The target is a YwbE family protein: MSLEARAGTEPKRSGTEAEAIGSRRSMDGKNRKDIKPGMKVEIILKRDQKTGKLTEGVVKEILTNSSFHPHGIKVRLADGQVGRVARIVG

The starting nanobody, numbered sequentially along its chain: QVQLQESGGGLVQPGGSLRLSCAASGSISDDDEVGWYRQAPGKQREPVAISYDPDNTFYAEPVKGRFTISRDNAQNKVYLQMNSLKPEDTAVYYCWLEKERTHTESWGQGTQVTVSS

Folding the sequences together gives this model.
């Protein structure tokens, strides 16, 4: 059987728990290191802050300089829209 | 480089009110974002009230209906009116500004608010 013998050699066959934990942490959009140009994200535009409406797009530029932002990392999408990441898609 | 200085913090009884003021060393345009964050001992700094522009304002759920942010761009000031204060509002409150054109953040030094009988 697979997991006990080969856990260290092939990260592709990650354990379900490890993938879930990594996905939850990387999905909230508050850590700059988890966001890169080309990723698909959902952001909240300035005008949507009251409603929380999500706008989907592809990251073009990361605008927040700090490694962590309590309100979400600010990005510019490929279509030019700007907002704070609420969720990383994928 | 915009510098921010808070004032108006202090000790107040539960149910009391305080008005925080923040003076900016440079201009605040209508599309600049201004706001207040707070940090209680042992906790992460969290947003309290953010004015994204004069027509778009965010309030954290625990403060809705009790706190009001306002801005006076002509005097380069930002205010936070805090009513019906509770012990859980005890924190250091930080003024925050982000220039919309450059997305450059500025933080104040913080002012202590203590709500205690």
């Amino acid at each position: 059987m697979s997991l006990e013998a080969r856990a260290g050699t092939e990260p592709k066959r990650s354990g379900t728990e490890a993938e879930a934990i990594g996905s939850r942490r990387s999905m909230d959009g508050k850590n700059r290191k988890d966001i890169k140009p080309g990723m698909k994200v959902e952001i909240i535009l300035k005008r949507d802050q009251k409603t929380g409406k999500l706008t989907e797009g592809v990251v073009k530029e990361i605008l927040t300089n700090s490694s962590f932002h309590p309100h979400g990392i600010k990005v510019r999408l490929a279509d030019g829209q700007v907002g704070r990441v609420a969720r990383i898609v994928g | 480089q915009v510098q921010l200085q808070e004032s108006g913090g202090g000790l107040v009884q539960p149910g009391g009110s305080l008005r925080l003021s923040c003076a900016a060393s440079g201009s605040i345009s209508d599309d600049d974002e201004v706001g207040w964050y707070r940090q209680a001992p042992g906790k992460q700094r969290e947003p309290v009230a953010i004015s994204y522009d004069p027509d778009n304002t965010f309030y954290a759920e625990p403060v809705k209906g009790r706190f009001t942010i306002s801005r006076d761009n002509a005097q380069n000031k930002v205010y936070l009116q805090m009513n019906s204060l509770k012990p859980e509002d005890t924190a250091v409150y930080y003024c925050w500004l982000e220039k919309e054109r450059t997305h450059t953040e500025s933080w104040g030094q913080g002012t202590q608010v203590t709500v205690s009988s």

All structures and binding outcomes here are computed predictions, not laboratory measurements.

Round 1 makes D53S+E105L in the starting nanobody, the first template. Its D53 (CDR2) grazes target K46, and its E105 (CDR3) hydrogen-bonds to target H69. What affinity change is expected?

Result: A large decrease, with no reliable pose, so the template stays. Leucine cannot supply E105's hydrogen bond, a possible cause, though the substitutions are not separated.

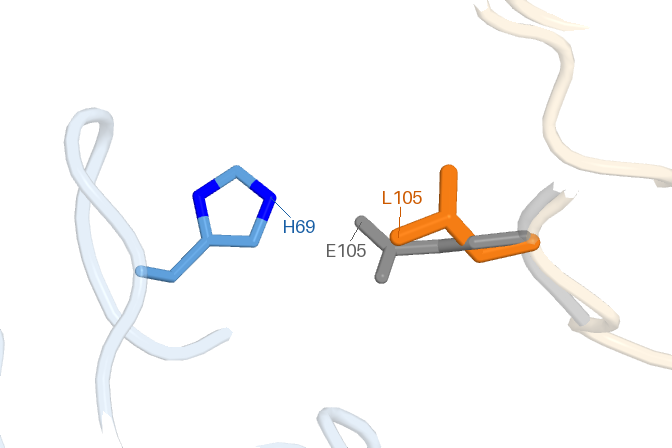
E105L near target H69, overlaid on the earlier pose, with the old side chain gray, the new one orange and the target blue. Dashes in these pictures mark polar contacts in a single prediction; a bond that most other predictions lack is treated as absent in the text.

Round 2 makes E33A+H103M. Binder E33 (CDR1) forms salt bridges with target K46, K74 and R84, while H103 (CDR3) rests against target L63 and hydrogen-bonds to K74. Could this tighten the predicted hold?

Result: No, the hold is far looser and the pose uncertain. Both substitutions remove polar partners of K74, which may be why.

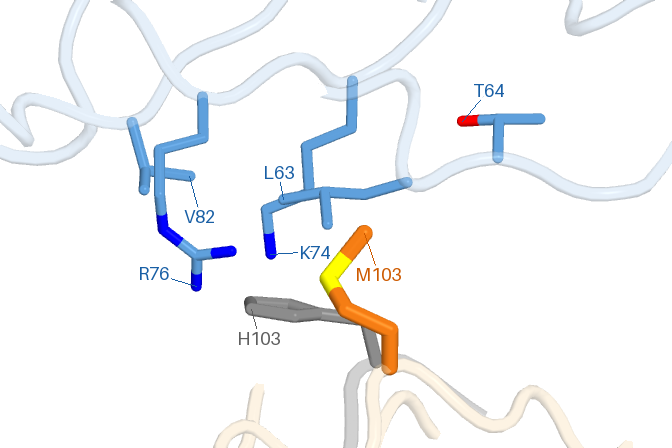
H103M overlaid on the earlier pose, near target L63, T64, K74, R76 and V82.

Round 3 makes D53K+H103T, replacing the aspartate near target K46 and the histidine against L63 and K74. Is modelled binding tighter or looser?

Result: Much looser, and no dependable pose emerges. Lysine might repel K46, or threonine might be too short to replace the histidine.

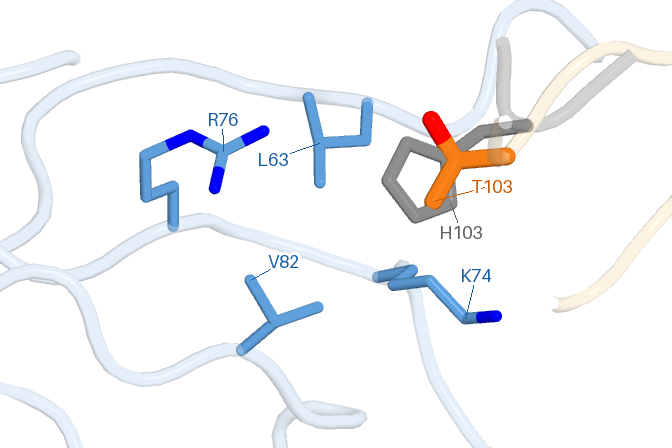
H103T beside target L63, K74, R76 and V82.

Round 4 makes Y52F in CDR2. The tyrosine lies against target K46, Q49 and H71, hydrogen-bonding to H71 and, through the backbone, to K46. Is predicted binding diminished?

Result: No, it is about the same, and the template stays. F52 packs against H69 and H71 without those hydrogen bonds, while neighboring contacts rearrange. The hydroxyl seems dispensable.

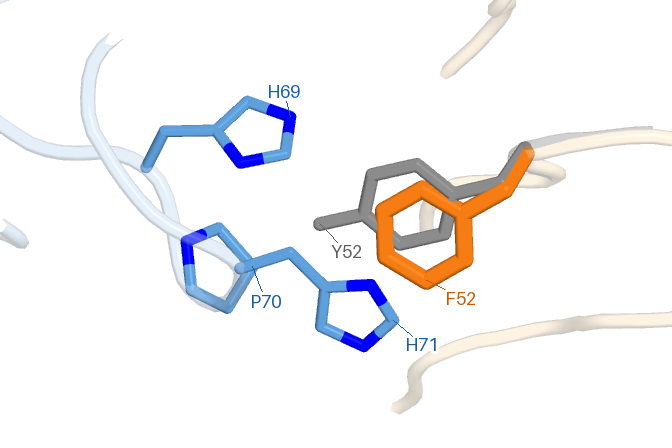
Y52F near target H69, P70 and H71, with the old binder overlaid on the new pose.

Round 5 makes Y52L+D53S, changing that tyrosine and the aspartate that brushes target K46. What is the expected affinity change?

Result: An increase, and this becomes the template. L52 keeps the backbone bond to K46 and the packing against H71, while S53 makes no lasting contact. Binder I50 gains packing against target H69 and P70, and E33 trades its lysine salt bridges for a hydrogen bond to H69. A smaller residue 52 may let the surfaces settle together, but neither substitution is tested alone.

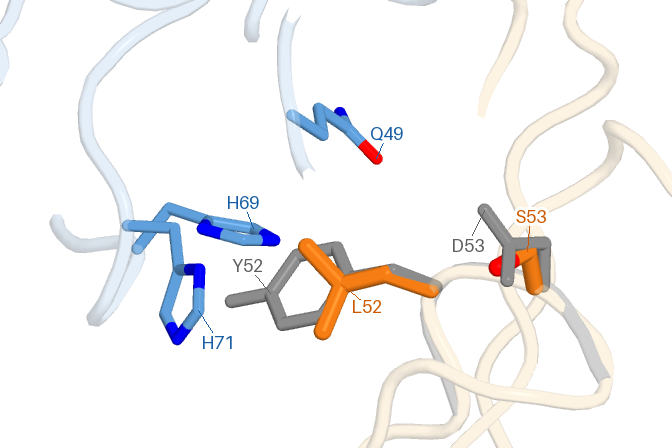
Y52L+D53S near target Q49, H69 and H71, with the old binder overlaid on the new pose.

Round 6 makes E100Y+E105Y in CDR3. Binder E100 lies against target K46 and forms a salt bridge with K74, and E105 now hydrogen-bonds to the target's N65–S66 loop. Could this give a tighter modelled hold?

Result: No, a far looser one, without a trustworthy pose. Bulky, neutral rings probably substitute poorly for carboxylates here.

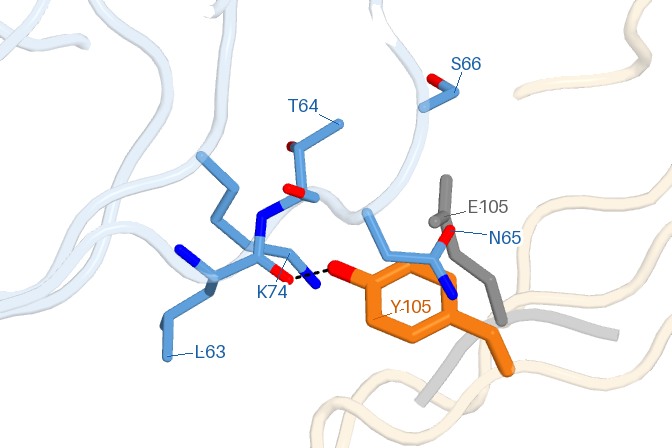
E105Y beside target L63, T64, N65, S66 and K74.

Round 7 makes E100S+E105A at the same glutamates, partners of target K74 and the N65–S66 loop. Tighter or looser predicted binding?

Result: Much looser. S100 has no steady partner, and A105 only skims N65. Since small replacements fare as badly as large ones, the lost polar contacts likely matter.

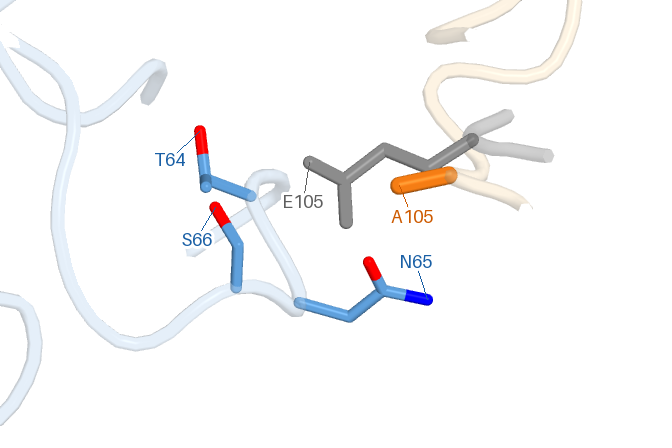
E105A beside target T64, N65 and S66.

Round 8 makes L52F+H103E. Binder L52 touches target K46 and H71, and H103 touches L63 and K74. Is computed binding diminished?

Result: Yes, greatly, and the pose is unreliable. Phenylalanine at 52 is tolerated in round 4, so suspicion falls on losing the histidine, even for an acid that might pair with K74.

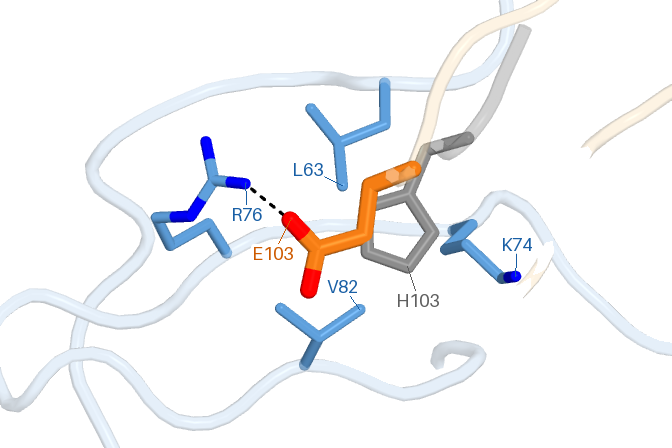
H103E beside target L63, K74, R76 and V82.

Round 9 makes L52K+E100L, replacing the leucine against target H71 and the glutamate paired with K74. How is affinity expected to change?

Result: It decreases. K52 preserves the leucine's contacts, and L100 still packs against K46 but cannot form the salt bridge. That loss, or extra positive charge near a basic target surface, could be responsible.

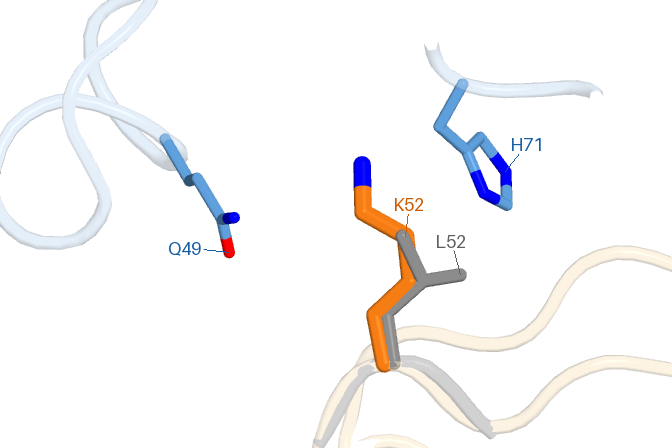
L52K near target Q49 and H71, with the old binder overlaid on the new pose.

Round 10 makes E105L alone. The glutamate hydrogen-bonds to the backbone of target N65 and S66, and to the S66 side chain. Could leucine tighten the predicted hold?

Result: No, it loosens. L105 hardly reaches N65, suggesting that this loop needs a hydrogen-bond acceptor more than a nonpolar neighbor.

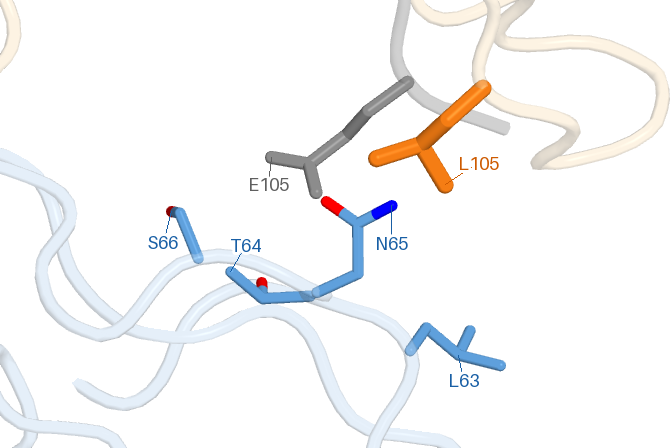
E105L beside target L63, T64, N65 and S66.

Round 11 makes I50V+D55L in CDR2. Binder I50 sits against target H69 and P70, and D55 forms a salt bridge with target K50. Is modelled binding tighter or looser?

Result: Neither, really, so the template stays. V50 packs against P70 and H71, and L55 scarcely touches K50. Binder E33 regains its salt bridges to K46 and K74, perhaps offsetting the lost one.

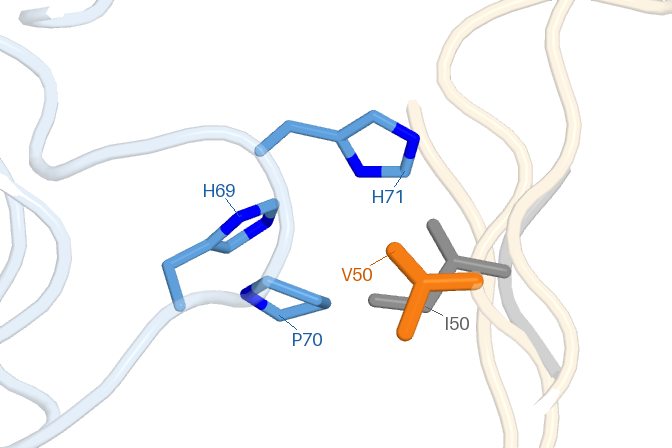
I50V beside target H69, P70 and H71.

Round 12 makes E98D in CDR3, where the glutamate forms salt bridges with target K74 and R84. Is predicted binding diminished?

Result: No, it is enhanced, giving a new template. D98 keeps both bridges, and binder F58 leaves target H71. The contacts do not explain the gain, though a shorter acid may pair with less loss of flexibility.

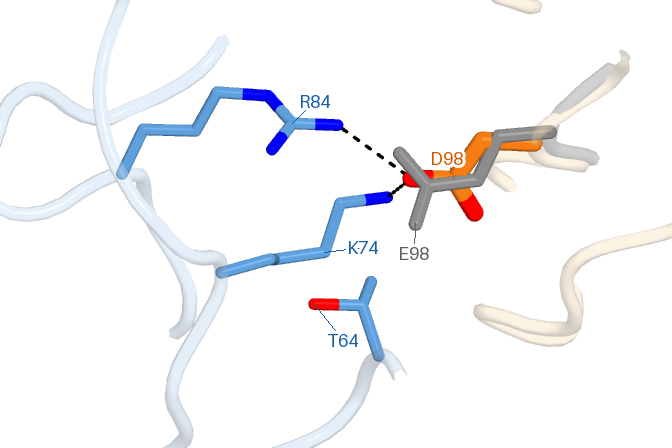
E98D beside target T64, K74 and R84.

Round 13 makes D31K+D98F. Binder D31 (CDR1) has a backbone hydrogen bond to target K46, and D98 pairs with K74 and R84. What affinity change is expected?

Result: A decrease. K31 keeps the backbone bond. F98 packs against L63, T64 and K74 without salt bridges, and binder H103 loses K74. The new packing apparently cannot make up for these losses, although K31's charge may also hurt.

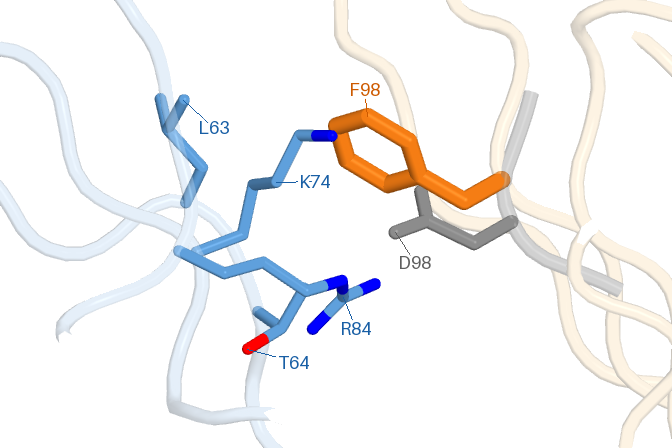
D98F beside target L63, T64, K74 and R84.

Round 14 makes D98T+E105N, replacing the acids that engage target K74 and R84 and the T64–S66 stretch. Could the modelled hold tighten?

Result: No, it is far looser. T98 only brushes K74, while N105 touches N65 and hydrogen-bonds to the L63 backbone instead. Polarity without negative charge seems insufficient, at least when both positions change.

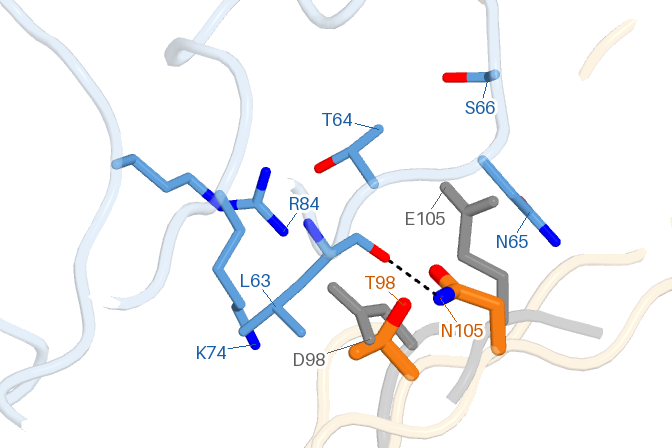
D98T+E105N beside target L63, T64, N65, S66, K74 and R84.

Round 15 makes E105K. The glutamate lies against target T64 and hydrogen-bonds to N65 and S66. Tighter or looser predicted binding?

Result: Much looser. K105 bonds to the L63 backbone instead. Lysine donates hydrogen bonds, so it probably cannot satisfy the groups that donate to glutamate.

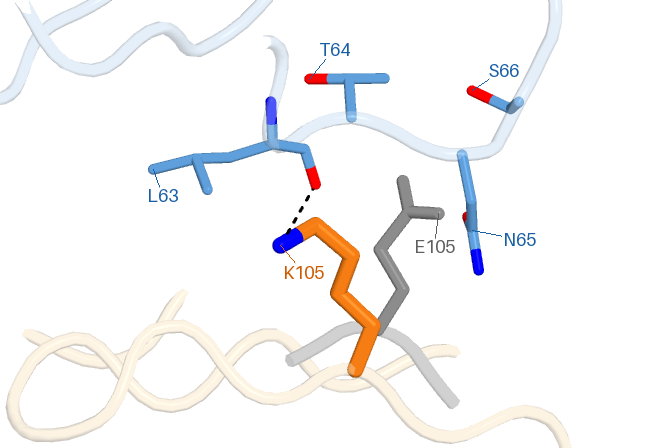
E105K beside target L63, T64, N65 and S66.

Round 16 makes N56H+H103W. Binder N56 (CDR2) grazes target Q49 and H71, while H103 packs against L63, K74 and V82 and hydrogen-bonds to K74. Is computed binding diminished?

Result: Yes, greatly. H56 remains marginal, and W103 keeps L63 and V82 but loses K74. Tryptophan lacks histidine's acceptor nitrogen, a likely but unisolated cause.

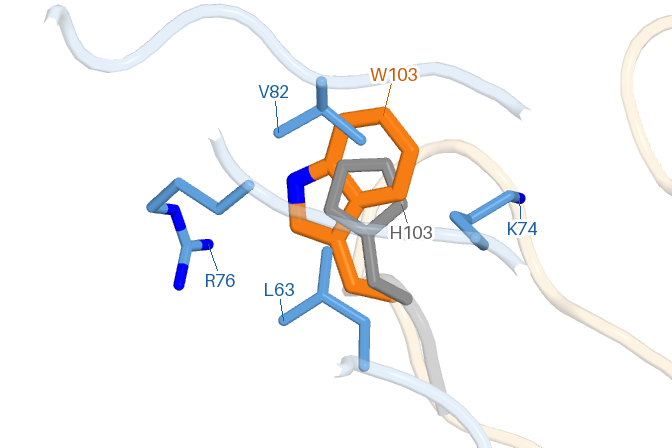
H103W beside target L63, K74, R76 and V82.

Round 17 makes E100D+E105L. Binder E100 contacts target K46 and K74, and E105 binds along T64–S66. What is the expected effect on affinity?

Result: A decrease. D100 loses the K74 salt bridge, presumably for lack of reach, and L105 merely packs against T64. E105L is harmful alone in round 10, so the share due to E100D is unclear.

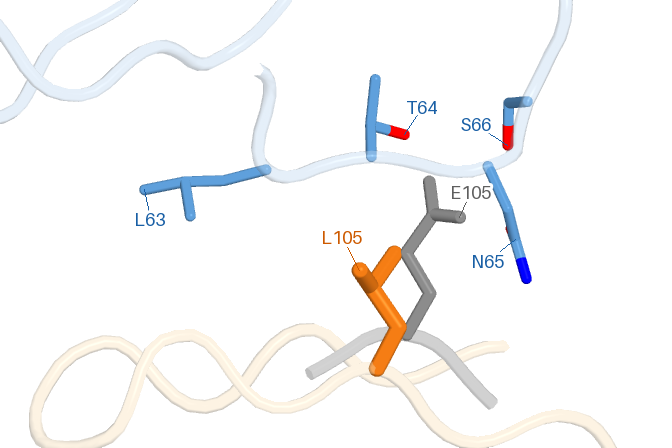
E105L beside target L63, T64, N65 and S66.

Round 18 makes F58W+W96T. Binder F58 (CDR2) rests on target P70, and W96 (CDR3) on H69. Could this tighten the predicted hold?

Result: Yes, and it becomes the template. W58 covers both P70 and H71, while T96 has no steady contact. The broader ring may help, or removing bulk at 96 may ease the fit.

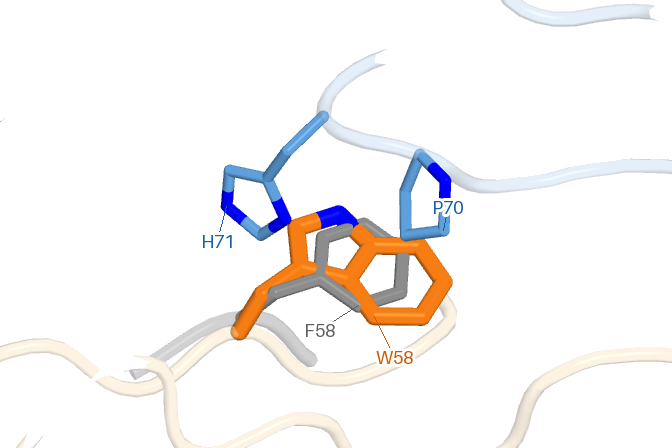
F58W beside target P70 and H71.

Round 19 makes K99E+T104Y in CDR3. Binder K99 skims target K74, and T104 has no lasting contact. Is modelled binding tighter or looser?

Result: Neither, really, and the template stays. Neither new residue engages the target steadily, which probably explains the indifference.

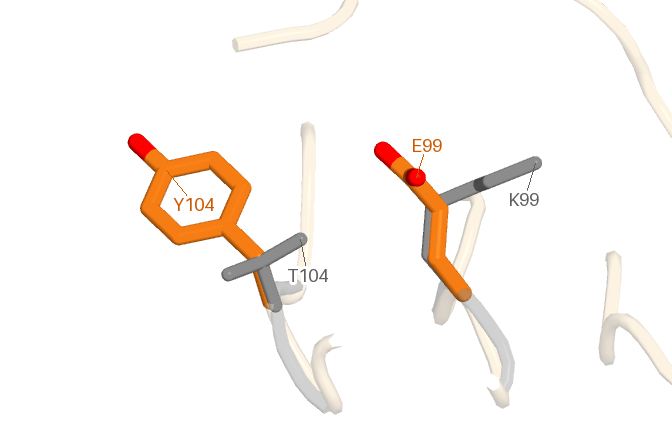
K99E+T104Y, with no target residue close enough to be drawn.

The best design is the round 18 template, carrying Y52L+D53S+F58W+W96T+E98D. It has a confidently modelled interface and is predicted to bind far better than the start: QVQLQESGGGLVQPGGSLRLSCAASGSISDDDEVGWYRQAPGKQREPVAISLSPDNTWYAEPVKGRFTISRDNAQNKVYLQMNSLKPEDTAVYYCTLDKERTHTESWGQGTQVTVSS

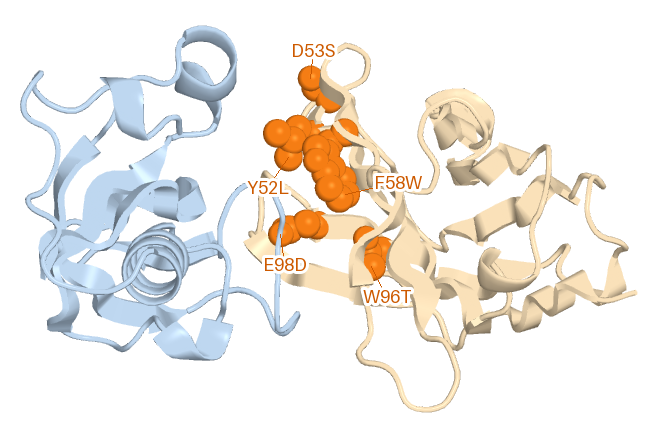
The final complex, with the target pale blue, the binder pale orange and side chains that differ from the start as orange spheres.

The predictions favor acids facing the target's basic patch: aspartate at binder 98 for K74 and R84, glutamate at 100 for K74, and the retained E33 for R84. They favor histidine at binder 103, which combines packing on target L63 and V82 with a hydrogen bond to K74, and glutamate at 105 for the backbone around N65. Target P70 and H71 suit nonpolar cover from binder I50, L52 and W58, the last two adopted alongside S53 and T96. Target K46 takes backbone hydrogen bonds from binder 31 and 52, while binder 55, 99 and 104 appear more tolerant.

The changes to avoid are neutralizing the acids at binder 98, 100 and 105, reversing the charge at 105, and replacing H103. The evidence is firmest at 105, since the other changes occur only in pairs.